The target is the PTS system lactose-specific EIIA component from bacteria.

Target sequence: MNREEATLLGFEIVAYAGEARSYLLEALKAAEKGDYDKAEALCEEANTSIKEAHKAQTSLLTMEASGDDIEYSVTMMHGQDHLMTTLLLRDLMKHLIELYKRESN

Starting nanobody, numbered sequentially: EVQLVESGGGLVQPGGSLTLSCAASGSSVADMVAAWYRQAPGKKRELVAGINVGDYTEYMDSVKGRFTISRDNAKNSVYLQMNSLRAEDTAVYYCAAEDRADGQRAYWGQGTLVTVSS

Predicted complex (target, then binder):
């Protein structure tokens, strides 16, 4: 994978991971206002976006496993860090929403 | 709140040209990582071109040499200049951008239709 191909993959990961981030942050706003059904629906939208970003990341892992060299791209690295931090936020969502539920009680 | 609005789509003959615009509001395009995607009927959405901060650009192979992505900070817009259009370029074109200034969120526009037909 040359630098151009890695960069295009990076743009794809950034767009879908960022979309998921947007849905997750909106879900927290909904939970803060007590709208837990909306929060859950937004988390499901985020999962769809994460699935697309994860497919792009899997392509990198597959190429490395096949012995292909992967040239460095800052945009691709940005996509990777963006996806990883978005996945962390997704993993925390259940706990964050539960905290909002307990606070309103 | 960031919004992206695409415009400039339309009907064009093969070999023709169109310029698509993606007007941003709510934040500056100068700090965005932006891209154009397209989705033909019944097909998956695919990346066409991307532009990073500092105006580093990349293109999918099938549009290299025909399409140019650019940014205009004064108009707060991203553009896609499409030349030498082909029937396979027919799709709804979407602008997407990551706003590095606002939690690294990304936004999508509603799309603009490009039809390349005789």
């Amino acid at each position: 994978m040359n630098r151009e191909e890695a960069t295009l993959l990076g743009f794809e990961i950034v767009a879908y991971a960022g979309e998921a981030r947007s849905y997750l942050l909106e879900a927290l706003k909904a939970a803060e206002k007590g709208d837990y059904d909306k929060a859950e629906a937004l988390c499901e939208e985020a999962n769809t976006s994460i699935k697309e970003a994860h497919k792009a990341q899997t392509s990198l892992l597959t190429m490395e496993a096949s012995g292909d060299d992967i040239e460095y791209s800052v945009t691709m690295m940005h996509g990777q860090d963006h996806l990883m931090t978005t996945l962390l936020l997704r993993d925390l969502m259940k706990h964050l929403i539960e905290l909002y539920k307990r606070e309103s009680n | 709140e960031v919004q992206l609005v695409e415009s400039g789509g339309g009907l064009v003959q093969p070999g023709g040209s169109l310029t698509l615009s993606c007007a941003a509001s709510g934040s500056s395009v100068a700090d965005m990582v932006a891209a154009w995607y397209r989705q033909a009927p019944g097909k998956k959405r695919e990346l066409v071109a991307g532009i990073n901060v500092g105006d580093y650009t990349e293109y999918m192979d099938s549009v290299k040499g025909r399409f140019t992505i650019s940014r205009d900070n004064a108009k707060n817009s991203v553009y896609l200049q499409m030349n030498s259009l082909r029937a396979e370029d027919t799709a709804v074109y979407y602008c997407a951008a990551e706003d590095r200034a606002d939690g690294q969120r990304a936004y999508w526009g509603q799309g603009t239709l490009v039809t390349v037909s005789s």

All structures and binding effects described here are computed, not measured.

Round 1 makes Q104G in the binder's CDR3, where Gln104 rests against target His82 and hydrogen-bonds to it through the backbone. The mutant is classified as affinity-enhancing in the prediction and becomes the template, the best design so far and the basis for further substitutions. Gly104 keeps the hydrogen bond without the packing, which suggests that the backbone matters more here than the side chain.

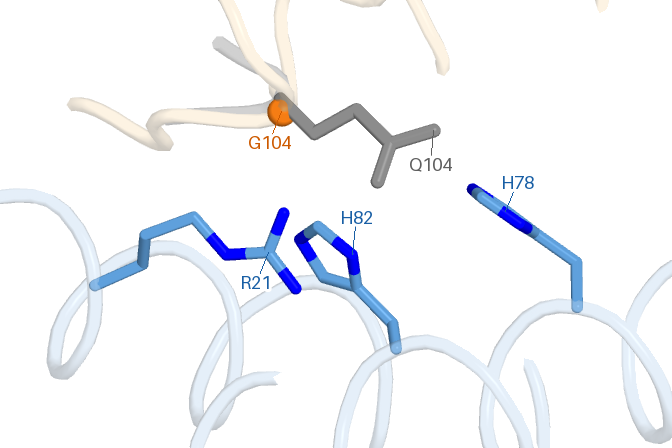
Q104G near target Arg21, His78 and His82, with the old side chain gray, the new residue orange and the target blue. Each close-up shows one of several predicted models, with close polar atoms joined by dashes; the description keeps to bonds found in a majority of the models.

Round 2 combines G50R, I51Y and G103D. In CDR2, Gly50 and Ile51 graze target Phe11, while the backbone of CDR3's Gly103 hydrogen-bonds to target Arg21. The variant's predicted affinity comes out far behind the template's. No reliable pose emerges. Crowding near Phe11 is plausible, but no single substitution can be blamed.

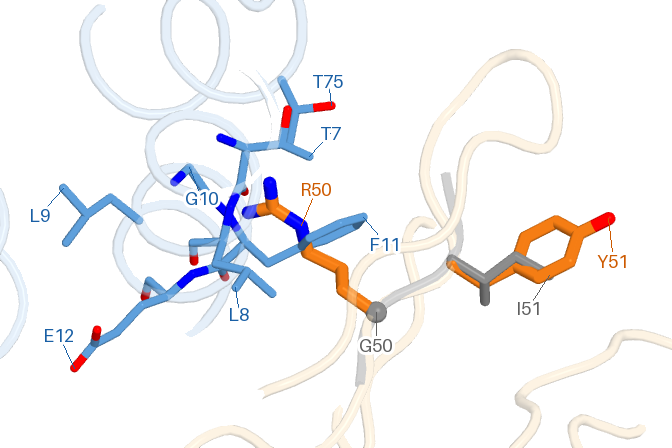
G50R and I51Y laid onto the template's pose, near target Leu8, Phe11 and Thr75.

Round 3 tries V33A in CDR1, where Val33 lies against target Phe11 and Val14. Its predicted affinity class is severely compromised. The complex cannot be modelled with confidence; perhaps a lone methyl group fills too little space beside this hydrophobic patch.

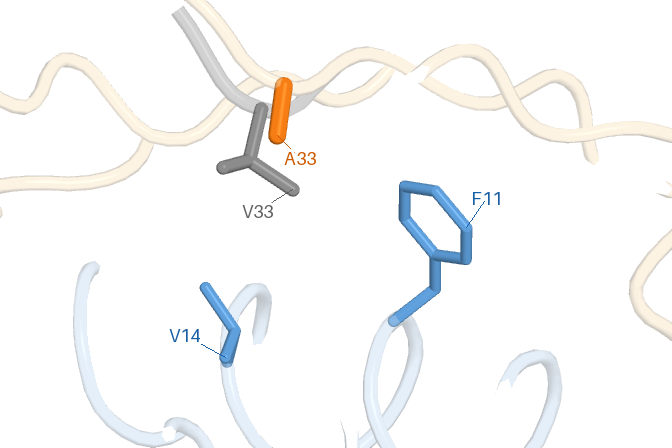
V33A beside target Phe11 and Val14.

Round 4 makes Y59M in CDR2, where Tyr59 only brushes target Leu8. The prediction classifies the mutant as affinity-neutral, and the template stays. Met59 makes the same glancing contact, so this side chain probably contributes little.

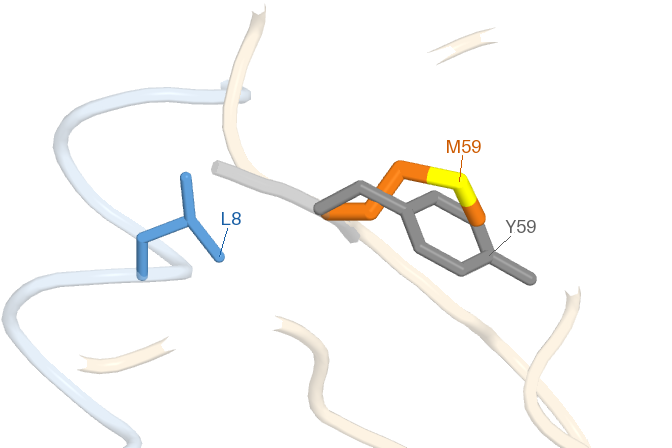
Y59M beside target Leu8.

Round 5 joins Y59M with G104H and R105T. Tyr59 skims target Leu8, Gly104 bonds to target His82, and CDR3's Arg105 lies along target Ser22 and Leu25, near the similarly charged Lys29. Set against the template, the variant falls far behind in predicted affinity. Met59 changes little, His104 adds packing against His82, and Thr105 meets target Arg21 and Ser22 but leaves Leu25. Lost reach at 105 or renewed bulk at 104 could be responsible.

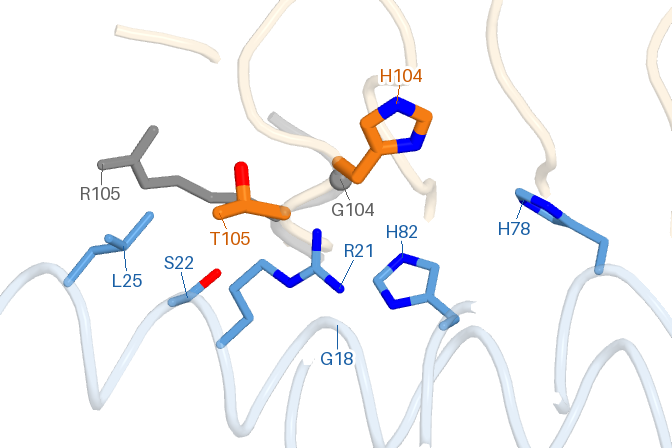
R105T and G104H among target Arg21, Ser22, Leu25 and His82.

Round 6 introduces Y56S, Y59I and R105Y. CDR2's Tyr56 sits against target Arg3 and Thr7, Tyr59 grazes target Leu8, and Arg105 covers target Ser22 and Leu25. The computed affinity class is severely compromised. Without a dependable pose, contacts cannot explain the loss.

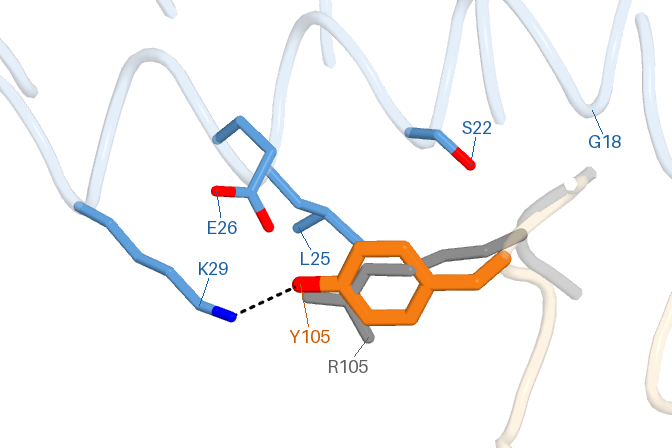
R105Y near target Ser22, Leu25, Glu26 and Lys29.

Round 7 tests Y56R, G103A and G104Y. Tyr56 contacts target Arg3 and Thr7, and the two glycines make backbone bonds to target Arg21 and His82, respectively. This mutant is predicted to be affinity-reducing. Arg56 brings positive charge close to Arg3, Ala103 loses the Arg21 bond, and binder Val33 leaves target Val14. These costs may outweigh the gains, which include Tyr104 packing against target His78 and His82.

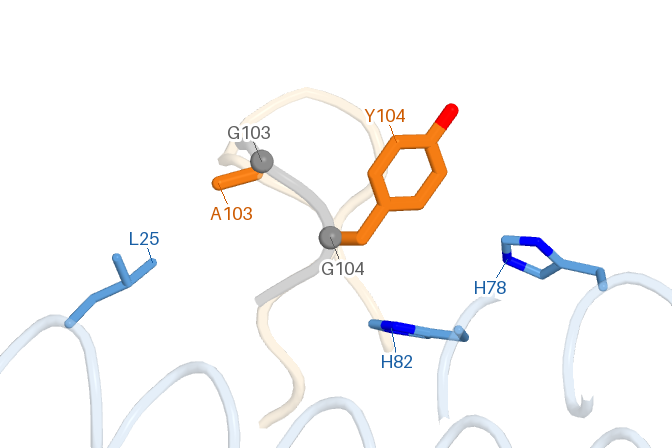
G104Y and G103A near target Leu25, His78 and His82.

Round 8 makes E98T in CDR3. Glu98 touches target Val14, His78 and His82 and hydrogen-bonds to His78. The variant's modelled affinity trails the template's by a wide margin. Thr98 keeps Val14 and His82 but seems too short to reach His78. Binder Ala106 and Trp108 also lose packing against target Ala15 and Tyr16, respectively.

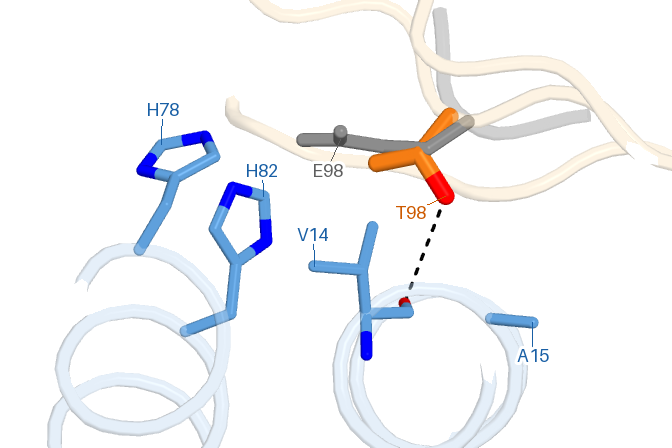
E98T among target Val14, Ala15, His78 and His82.

Round 9 tries R105W alone, replacing the arginine that lies across target Ser22 and Leu25. The expected affinity class is severely compromised. No trustworthy pose results, but together with the threonine and tyrosine variants, this suggests that the site prefers a long, flexible, positive side chain.

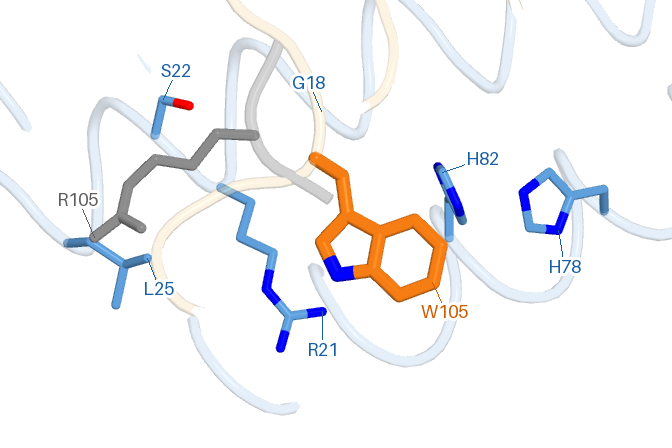
R105W near target Arg21, Ser22 and Leu25.

Round 10 makes E58A in CDR2, where Glu58 presses against target Glu4, Thr7 and Leu8, placing two negative charges together. The mutant's computed classification is affinity-enhancing, and it becomes the template. Ala58 keeps all three contacts, and the backbone of binder Tyr59 gains a hydrogen bond to Glu4. Relief of charge repulsion is the likely reason.

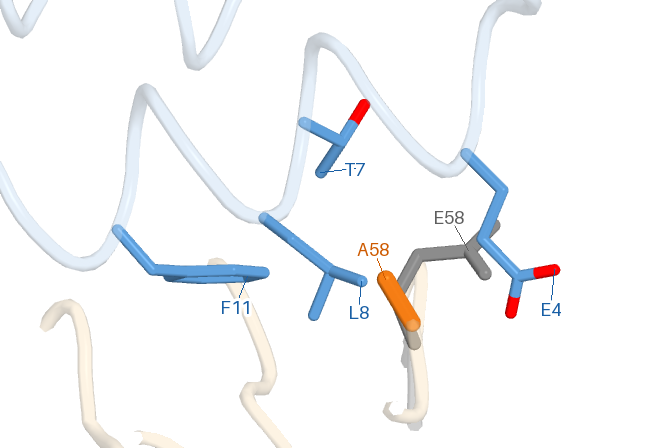
E58A beside target Glu4, Thr7, Leu8 and Phe11.

Round 11 tests Y59F at the tyrosine now bonded to target Glu4. The variant's predicted affinity comes out about even with the template's, and it is not carried forward. Phe59 keeps the bond, which uses the backbone and needs no hydroxyl.

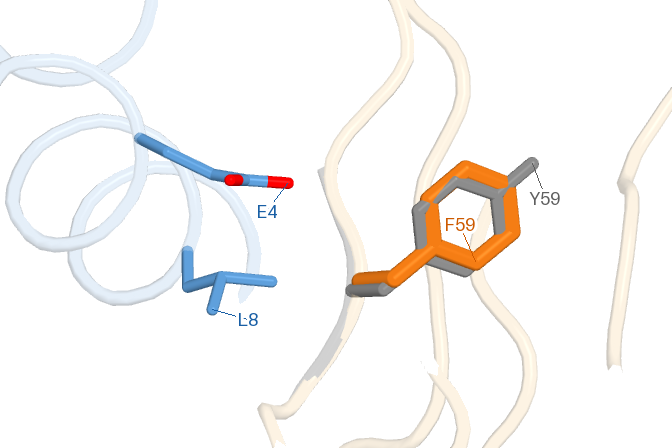
Y59F near target Glu4 and Leu8.

Round 12 combines A58N, G104Y and A106S. Ala58 touches target Glu4, Thr7 and Leu8, and Gly104 bonds to target His82. CDR3's Ala106 nestles against target Ala15 and Gly18, with backbone bonds to Gly18 and Ser22. The predicted affinity class is severely compromised. The pose is uncertain, though all three substitutions enlarge small residues and may prevent a close approach.

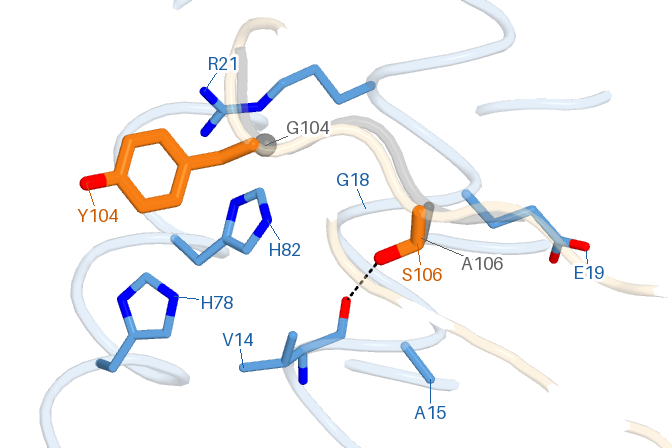
A106S and G104Y near target Ala15, Gly18, His78 and His82.

Round 13 makes Y56V, removing the ring that rests on target Arg3 and Thr7. The mutant is modelled as affinity-neutral, so the template stays. Val56 only skims target Thr7 and Phe11, and binder Glu98 loses packing against target His78. A new contact between binder Ala58 and Phe11 may compensate.

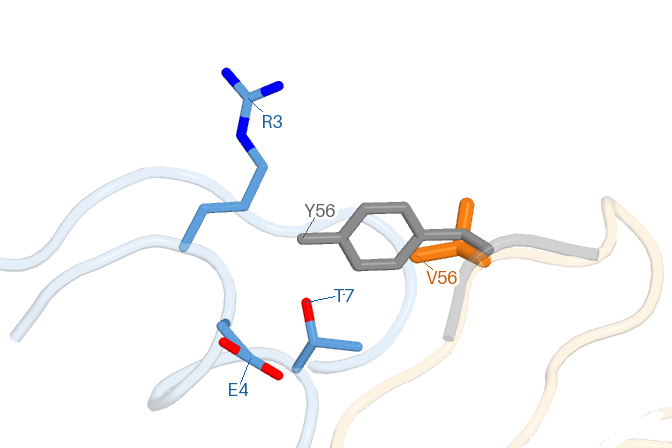
Y56V near target Arg3, Glu4 and Thr7.

Round 14 applies E98T to the template carrying Ala58, where Glu98 still contacts target Val14, His78 and His82. Predicted affinity comes out behind the template's. Thr98 packs against Val14 and hydrogen-bonds to its backbone but leaves both histidines, again suggesting that glutamate's reach matters.

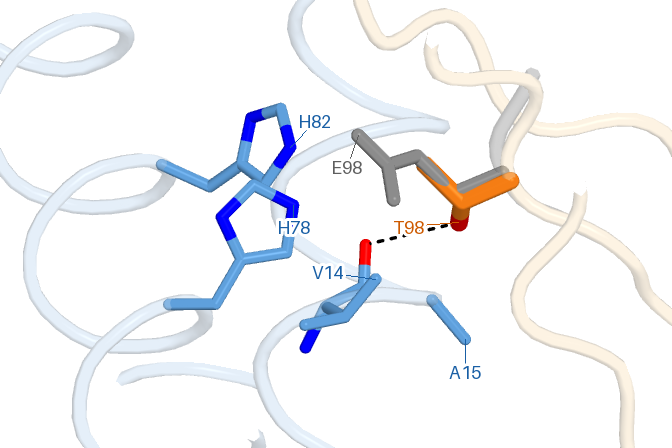
E98T near target Val14, His78 and His82.

Round 15 brings together A58G, E98R and G103A. Ala58 lies against target Glu4, Thr7 and Leu8, Glu98 bonds to target His78, and Gly103 to target Arg21. The modelled affinity class is severely compromised, and no credible pose is found. Reversing the charge at 98 is a plausible cause, but its effect is not isolated.

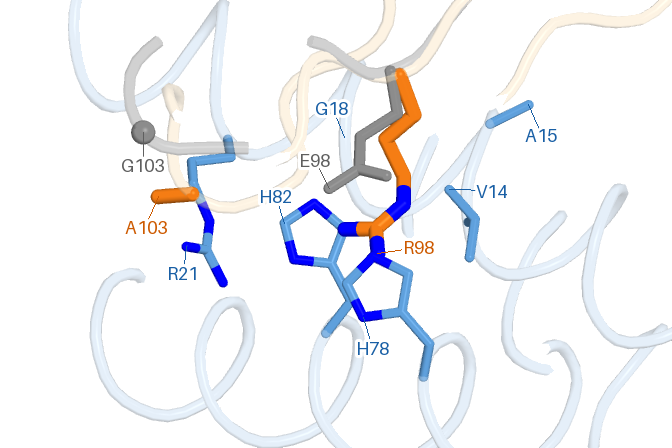
E98R and G103A laid onto the template's pose, near target Val14, Arg21, His78 and His82.

Round 16 makes V33N, Y56I and R100L. Val33 contacts target Phe11 and Val14, Tyr56 meets target Arg3 and Thr7, and CDR3's Arg100 grazes target His78. The prediction classifies the mutant as affinity-enhancing, and all three substitutions enter the template. The new residues touch the target only lightly, while binder Glu98 gains a hydrogen bond to target His82. That bond may help, but the contacts do not clearly explain the gain. Asparagine, closer to valine in size, may fill space that alanine could not.

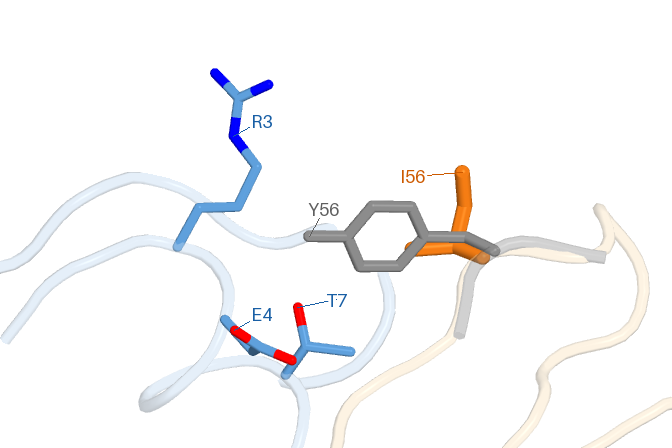
Y56I near target Arg3, Glu4 and Thr7.

Round 17 combines I56Y, Y59H and G103E. Ile56 brushes target Phe11, while Tyr59 and Gly103 make backbone bonds to target Glu4 and Arg21, respectively. The variant comes out ahead in predicted affinity and becomes the template. Both bonds persist, Tyr56 regains target Arg3 and Thr7, and Glu103 reaches target Leu25. Binder Met60 now meets target Leu8, and binder Arg105 forms a salt bridge with target Glu26, although Glu98 loses its bond to His82. The broader contact probably helps, but no substitution can take sole credit.

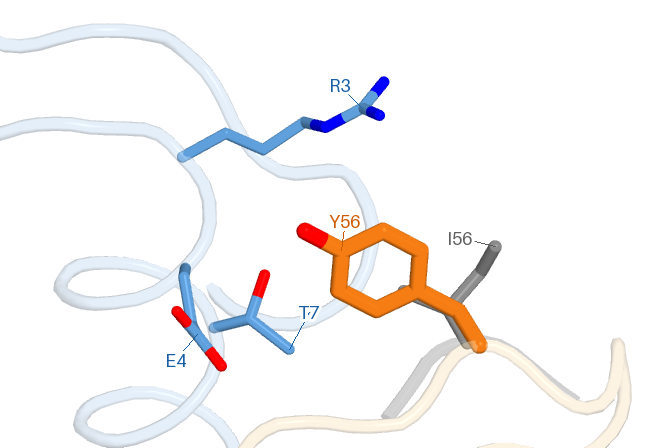
I56Y near target Arg3, Glu4 and Thr7.

The best design of the series carries V33N, E58A, Y59H, R100L, G103E and Q104G. It has a confidently modelled interface and is predicted to bind far better than the starting nanobody.

Final sequence: EVQLVESGGGLVQPGGSLTLSCAASGSSVADMNAAWYRQAPGKKRELVAGINVGDYTAHMDSVKGRFTISRDNAKNSVYLQMNSLRAEDTAVYYCAAEDLADEGRAYWGQGTLVTVSS

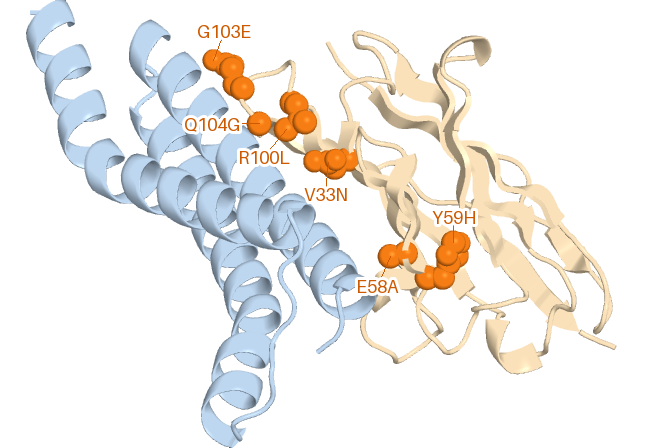
The whole final complex, with the target pale blue, the binder pale orange and the side chains that differ from the start as orange spheres.

The predictions favor a binder that lies close along the target's helices. In CDR3, they prefer glutamate at 98 to reach target His78, glycine at 104 for a backbone bond to target His82, and arginine at 105 to span target Ser22, Leu25 and Glu26. Position 103 accepts glutamate with its backbone bond to target Arg21 intact. Small Ala106 fits against target Ala15 and Gly18, and the untested framework residue Trp108 covers target Tyr16 and Glu19.

Near target Glu4, which pairs with binder Lys64, the predictions favor a small, uncharged alanine at 58. Binder positions 56 and 59 are more permissive. They disfavor alanine at 33, glutamate at 58, threonine at 98 and tryptophan at 105. Less certainly, since the evidence comes from combined substitutions, they also argue against bulk at 50 and 51 and a positive charge at 56 beside target Arg3.